The target is a DUF86 domain-containing protein.

Target sequence: MKPDVVFLKHILDEIDFLLMATSGKTATDILEDGILQRACARSIEIIGEATKNVSFPLRKLNPQIQWKQFAAMRDKLIHQYFGVNWLIVWDVIENHLPGLRIEIGTLVTTLETTVSHHPIIKENSTP

Starting nanobody, numbered sequentially along the chain: QVQLVESGGALVQPGGSLRLSCAASGFISNIFLVRWYRQAPGKEREWVAGMSGYRSRTSYEDSVKGRFTISRDDARNTVYLQMNSLKPEDTAVYYCNVIGDSEYWGQGTQVTVSS

Modelled complex:
Amino acid sequence: MKPDVVFLKHILDEIDFLLMATSGKTATDILEDGILQRACARSIEIIGEATKNVSFPLRKLNPQIQWKQFAAMRDKLIHQYFGVNWLIVWDVIENHLPGLRIEIGTLVTTLETTVSHHPIIKENSTP
Amino acid sequence: QVQLVESGGALVQPGGSLRLSCAASGFISNIFLVRWYRQAPGKEREWVAGMSGYRSRTSYEDSVKGRFTISRDDARNTVYLQMNSLKPEDTAVYYCNVIGDSEYWGQGTQVTVSS
Repeated sequence: MKPDVVFLKHILDEIDFLLMATSGKTATDILEDGILQRACARSIEIIGEATKNVSFPLRKLNPQIQWKQFAAMRDKLIHQYFGVNWLIVWDVIENHLPGLRIEIGTLVTTLETTVSHHPIIKENSTP
Repeated sequence: QVQLVESGGALVQPGGSLRLSCAASGFISNIFLVRWYRQAPGKEREWVAGMSGYRSRTSYEDSVKGRFTISRDDARNTVYLQMNSLKPEDTAVYYCNVIGDSEYWGQGTQVTVSS
């Protein structure tokens, strides 16, 4: 339970970073900006690794989340540098990550509510 | 249906300050990103600032860092953009954007920085 929430929060952090970093940008920007490319690739890698580390029981209880697809995302998009299509990376960020963000966020809220424990003395974080 | 309404746009002299507000007319569930954009005449809309609902992290376009501050008041369901040390190049229509269960945009508020 606690290990799963840690990985789920890593996924949230990286999606939030990607959506903010690509704010106001276009697909052309990712094609032409090597720094943006490296940032996006790193965040996608972290999402994929964190997804692989979510426990099988939790994944089985939440089949609405495309666990296998997001776990394989690093290997599909990043591991093979030759032929990497940054337009596909862009499509994932713009069209698939927002949905995942909602699903993972809802799941974290559910897990923290059913444990009956609040993040208390926290660094003034809310949500 | 939920609407975002921006307010606070005005004519101000260079070096002045303004605070923009963005209020939602109703509840928006699962808000995780709030952003401000601006569009100057004849230019593409550009991102100005953002705040993540999770951890409340903020980020700013380089040209406004240190001058603009995004904040939110959850009790009033309102997002703010405090704009200090305004310059003529900040002249634009400013738009609020909220992403949660759906994506919402406001209709904009005009900020004009001119002598």

All structures and effects here are computed, and none has been confirmed by experiment.

## Design 1: Y54T and R55L

Swapping in Y54T and R55L is predicted to leave the binder far weaker than the template, the best design so far. In CDR2, Tyr54 lies against target Lys9, Leu12 and Asp13, and Arg55 forms a salt bridge with Asp13. The variant has no reliable pose, and either loss could be responsible. Only improvements are carried forward, so the template stays.

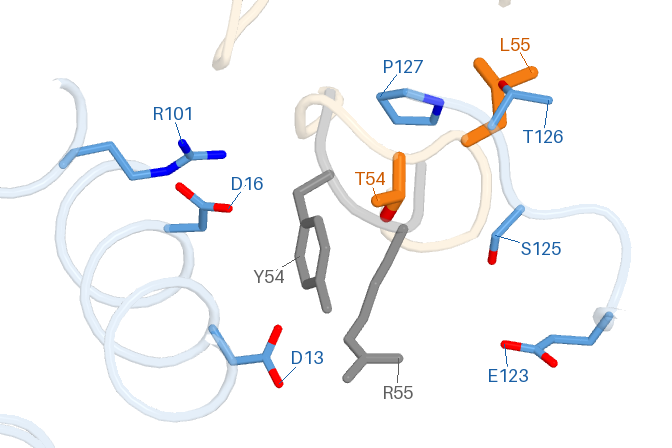
Y54T and R55L laid onto the template's pose near target Asp13 and Asp16, with old side chains gray, new ones orange and target residues blue. Each close-up shows one of several predicted models, with close polar atoms joined by dashes; some don't hold up in repeat predictions, and the text doesn't count them.

## Design 2: L33V

L33V sharply reduces predicted binding. Leu33, in CDR1, rests on target Leu19. Valine is also hydrophobic but a carbon shorter, and the complex becomes uncertain, suggesting that reach matters here.

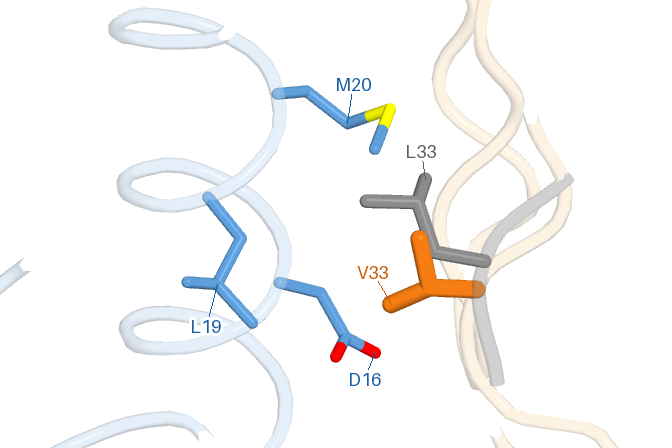
L33V beside target Asp16, Leu19 and Met20.

## Design 3: F32Y and L33Y

F32Y with L33Y seems, in the model, to hurt binding badly. Both original residues touch target Leu19, and Phe32 also meets Arg101 and Ile102. No convincing pose emerges with the tyrosines, whose bulk or hydroxyls may fit this largely greasy patch poorly.

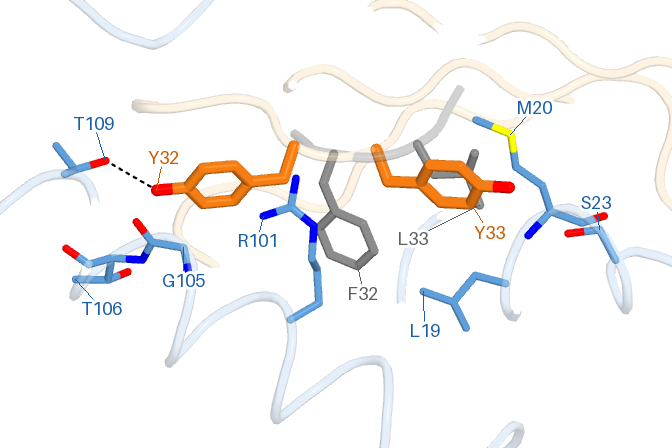
F32Y and L33Y near target Leu19, Met20 and Arg101.

## Design 4: R55N

Checked computationally, R55N looks like a major downgrade. Asparagine is short and neutral, so it cannot reproduce the salt bridge from Arg55 to target Asp13. This mutation alone unsettles the pose, which suggests the charge pair is an anchor.

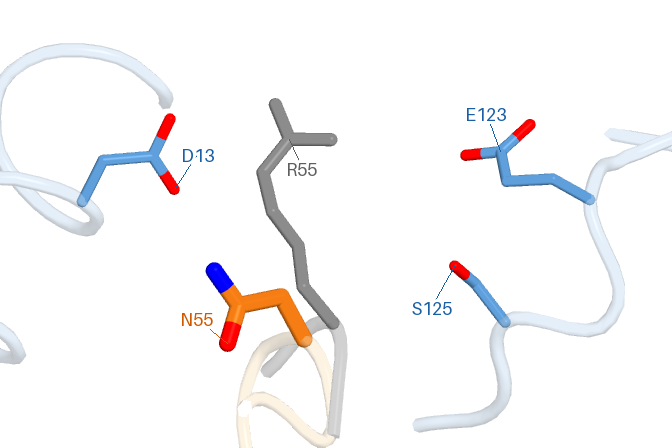
R55N laid onto the template's pose near target Asp13.

## Design 5: F32Y, G50Y and R55L

Introducing F32Y, G50Y and R55L is expected to give a much weaker binder. Phe32 gains a hydroxyl, a large ring replaces CDR2's Gly50 where it grazes target Met20, and the Arg55 salt bridge goes. No dependable pose remains. Design 4 suggests that losing the arginine could be enough.

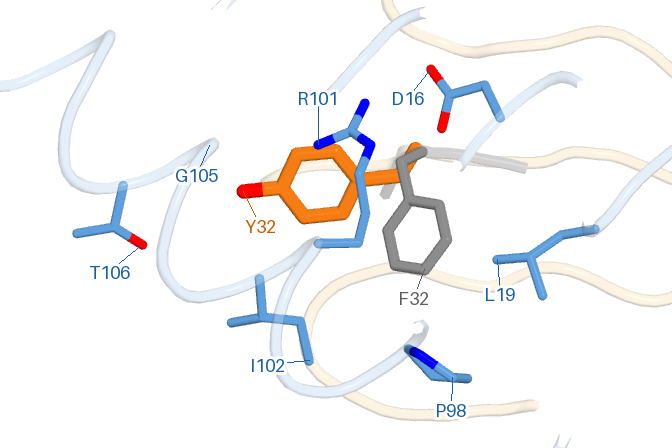
F32Y laid onto the template's pose near target Leu19, Arg101 and Ile102.

## Design 6: R35K, G50P and S59I

The combination of R35K, G50P and S59I lowers predicted binding steeply. Arg35 in CDR1 hydrogen-bonds to target Ser23, while Gly50 and Ser59 in CDR2 face Met20. The variant cannot be placed with confidence, and the shorter cation, rigid proline and bulkier isoleucine are all possible causes.

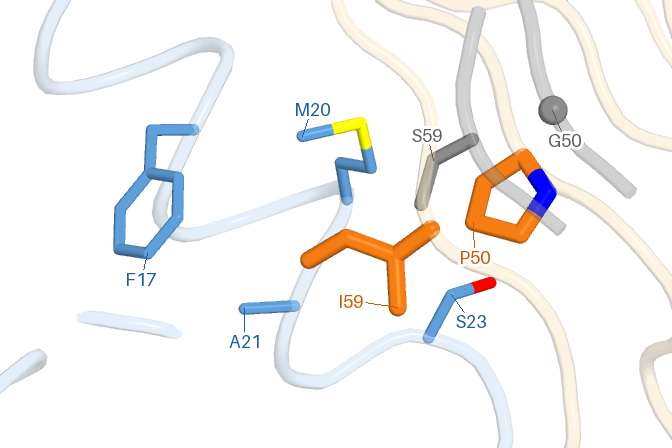
S59I and G50P near target Phe17, Met20 and Ser23.

## Design 7: G100A

G100A appears very damaging to modelled binding. Gly100, in CDR3, only brushes target Ile102, so its contacts do not explain why the pose becomes unreliable. The loop may need a backbone shape that glycine adopts more easily.

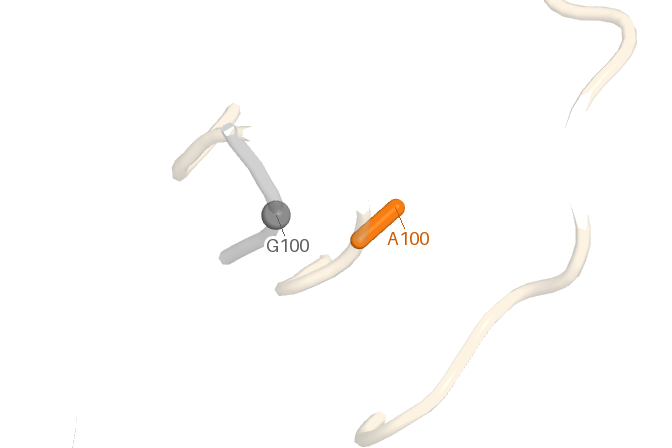
G100A, with no target residue close enough to draw.

## Design 8: R35Y

In silico, R35Y is a large step down. Arg35 touches and hydrogen-bonds to target Ser23, whereas the tyrosine variant finds no trustworthy pose. A rigid ring may not fit where the flexible arginine does.

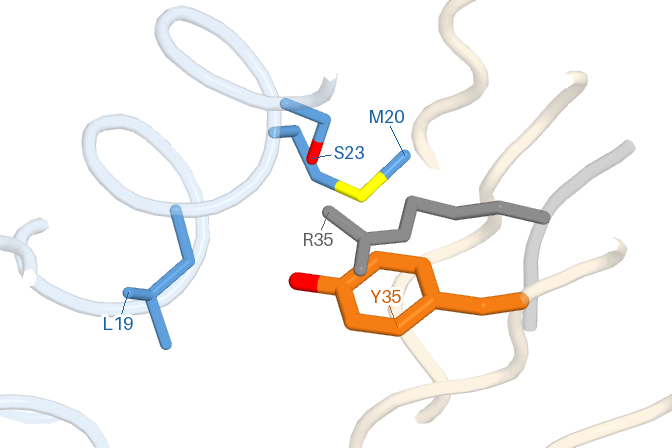
R35Y near target Leu19, Met20 and Ser23.

## Design 9: S102G

Swapping in S102G is predicted to leave binding about the same. Neither serine nor glycine at this CDR3 position keeps steady contact with the target, so there is little to gain or lose. The template is unchanged.

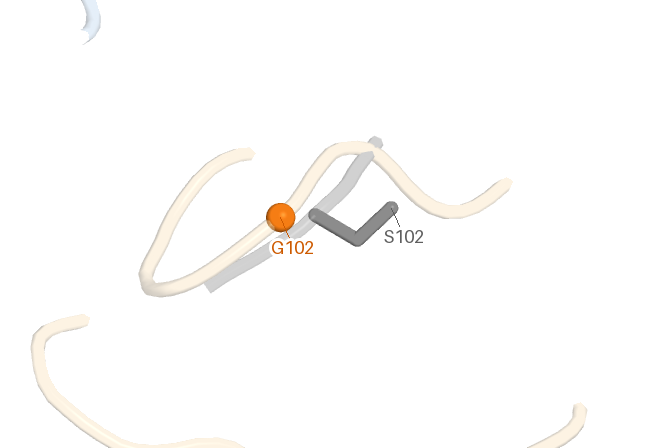
S102G, with no target residue close enough to draw.

## Design 10: F32R

F32R greatly reduces predicted binding, leaving no settled pose. Phe32 covers target Leu19, Ile102 and Arg101. Arginine probably replaces that nonpolar contact poorly, and its charge may repel Arg101.

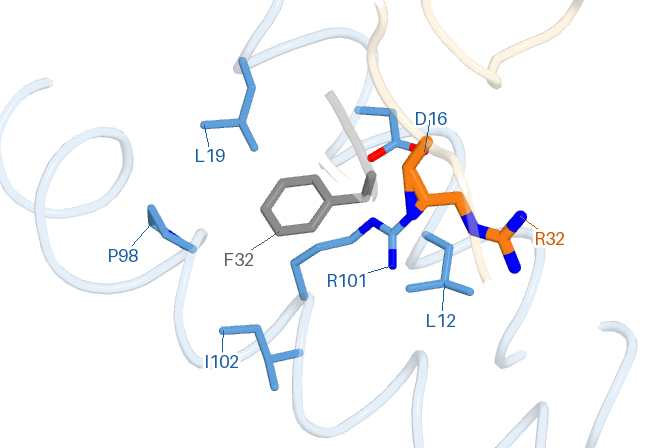
F32R near target Leu19, Arg101 and Ile102.

## Design 11: Y54S

Y54S seems to hurt computed binding severely. The Tyr54 ring spans target Lys9, Leu12 and Asp13, and with serine the pose is no longer credible. This stretch of helix likely needs a sizeable nonpolar side chain against it.

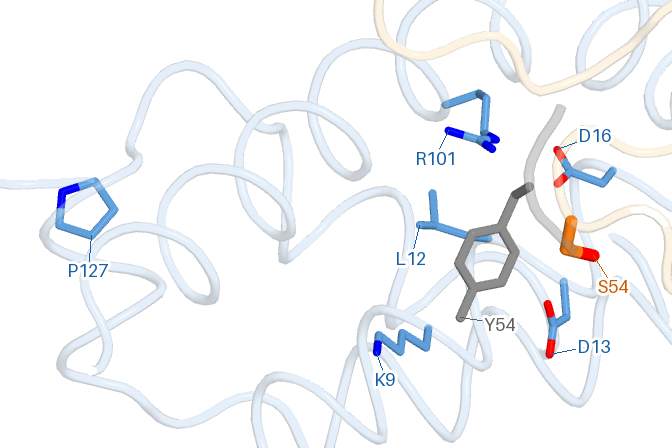
Y54S near target Lys9, Leu12 and Asp13.

## Design 12: F32N and I99L

Checked computationally, F32N with I99L looks like an upgrade, and it becomes the template. Asn32 gives up the phenylalanine's contacts and only skims target Arg101. In CDR3, however, Leu99 settles against Arg101 and Ile102, where Ile99 had no steady contact.

The pose also shifts. Binder Ile31 gains a backbone hydrogen bond to Arg101 and contacts with target Gly105 and Val108, while Arg35 loses its hydrogen bond to Ser23. Leu99 plausibly takes over part of Phe32's job, though neither mutation is tested alone.

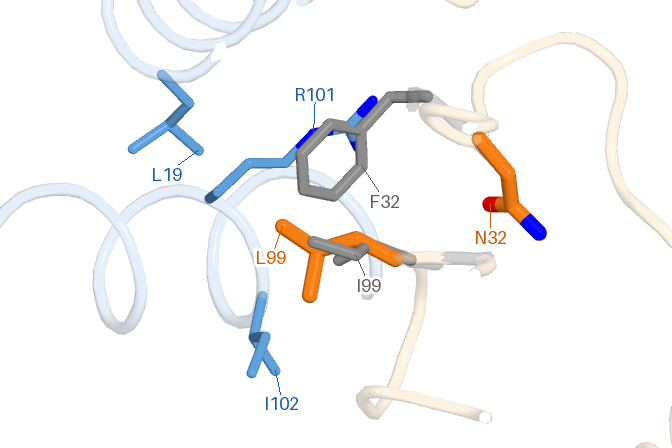
F32N and I99L near target Leu19, Arg101 and Ile102, with the old binder laid onto the new pose.

## Design 13: Y54I, D101T and S102G

Adding Y54I, D101T and S102G is predicted to make a stronger binder, and all three enter the template. In the shifted pose Tyr54 rests only on target Lys9, whereas Ile54 also reaches Leu12 and Asp13. In CDR3, Thr101 sits against target Thr106, which Asp101 merely grazed, and binder position 102 still just brushes target Ile102. Closer packing at 54 and 101 may explain the gain, but their shares cannot be separated.

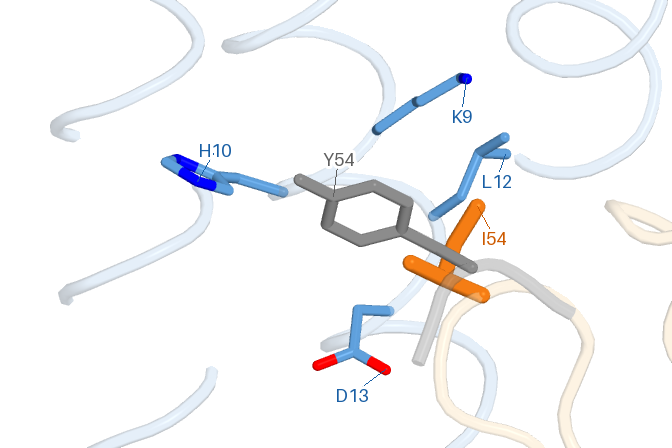
Y54I against target Lys9, Leu12 and Asp13.

## Design 14: S52M

S52M reduces predicted binding and is not kept. Ser52, in CDR2, touches target Asp16, and methionine extends this to Asp13, Phe17 and Met20. Yet neighboring Gly53 loses its backbone hydrogen bond to Asp16. The extra packing apparently does not repay that loss.

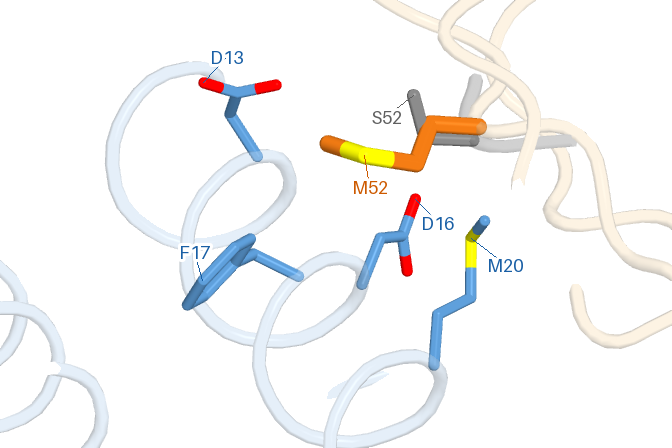
S52M among target Asp13, Asp16, Phe17 and Met20.

## Design 15: L99Q

L99Q appears to cost a great deal of modelled binding. Gln99 still touches target Arg101 and adds a hydrogen bond to the backbone of Pro98, but it abandons Ile102. Binder Ile31 also loses target Leu12, and Ile54 loses Asp13. Leucine's nonpolar contact probably helps seat the whole interface.

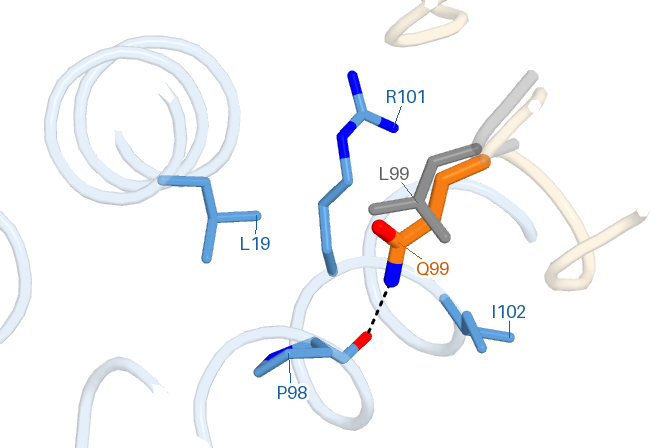
L99Q near target Pro98, Arg101 and Ile102.

## Design 16: L33P, M51F and S52N

In silico, L33P, M51F and S52N together are a severe downgrade, with no reliable pose. In the template, Leu33 lies across target Asp16, Leu19 and Met20, Met51 in CDR2 grazes Met20, and Ser52 touches Asp16. Positions 33 and 52 have each proved sensitive alone, so no single mutation can be blamed.

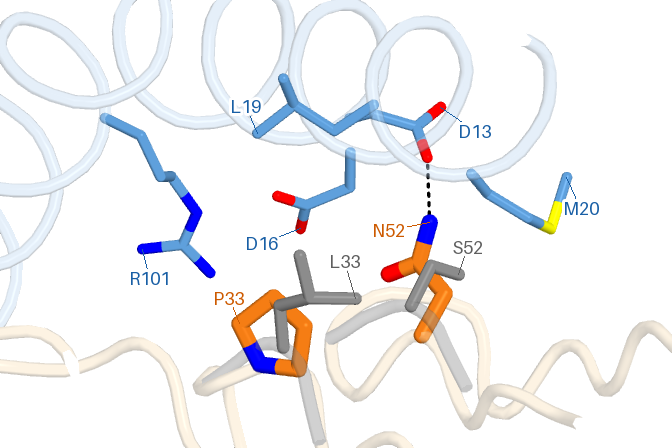
L33P and S52N near target Asp16, Leu19 and Met20.

## Design 17: I31H

Swapping in I31H is expected to strengthen binding, and this design becomes the template. In CDR1, Ile31 lies against target Leu12, Gly105 and Val108. Histidine trades those for contact with Lys9 and a hydrogen bond to Glu112, keeping the backbone bond to Arg101. Binder Ser29 also gains contact with target Thr109. A polar ring seems to suit these charged neighbors.

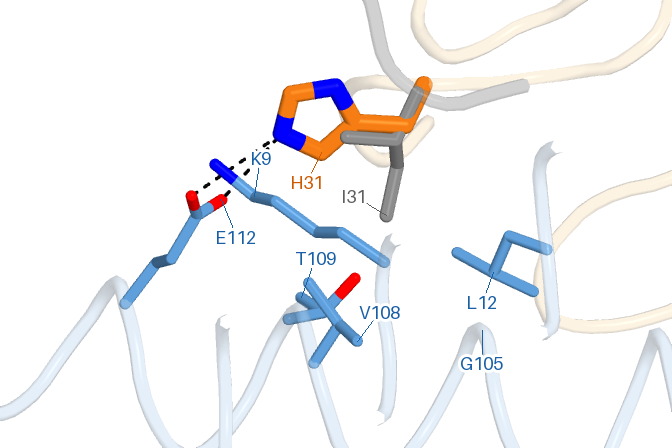
I31H near target Lys9, Leu12, Val108 and Glu112.

## Design 18: S29F, G53A and T101E

The S29F, G53A and T101E variant lowers predicted binding and is not kept. Phe29 loses the serine's contact with target Thr109, and Glu101 only skims Ile102, Thr106 and Thr109, where threonine sat against Thr106. Ala53 preserves the backbone bond to target Asp16, and His31 picks up Val108. The looser fit at 29 and 101 is a plausible but unisolated cause.

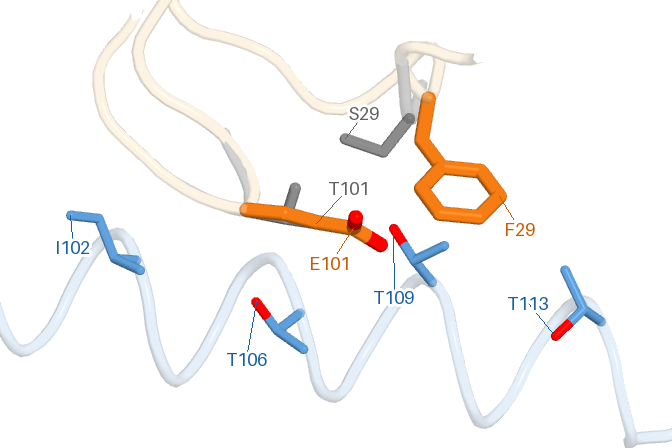
T101E and S29F near target Ile102, Thr106 and Thr109.

## What the target wants

The best is Design 17, carrying I31H, F32N, Y54I, I99L, D101T and S102G. It has a confidently modelled interface and is predicted to bind far better than the starting nanobody.

Final sequence: QVQLVESGGALVQPGGSLRLSCAASGFISNHNLVRWYRQAPGKEREWVAGMSGIRSRTSYEDSVKGRFTISRDDARNTVYLQMNSLKPEDTAVYYCNVLGTGEYWGQGTQVTVSS

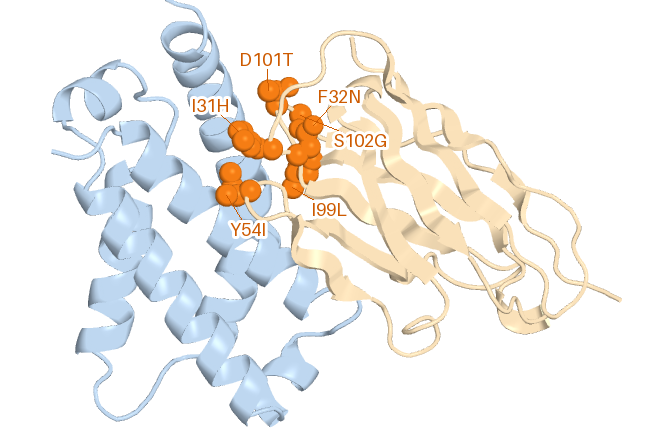
The final complex, with the target pale blue, the binder pale orange and side chains that differ from the start as orange spheres.

Along the target helix from Lys9 to Met20, the predictions favor a positive binder residue, Arg55, opposite Asp13, and a sizeable hydrophobe at 54 over Lys9 and Leu12. They favor a small residue at 52, leaving Gly53's backbone bonded to Asp16, and leucine at 33 against Leu19 and Met20. Ser59 and framework Trp47 complete this side at target Met20 and Ser23.

On the helix from Pro98 to Glu112, they favor nonpolar cover for target Arg101 and Ile102, supplied by binder Leu99, and histidine at 31, bonded to Glu112 and Arg101. Less certainly, compact Thr101 and Ser29 suit target Thr106 and Thr109, with binder Phe27 also touching Thr109.

The predictions disfavor removing the charge at 55, shortening 33, serine at 54, methionine at 52 and glutamine at 99. In the starting pose, they also disfavor arginine at 32, tyrosine at 35 and alanine at 100.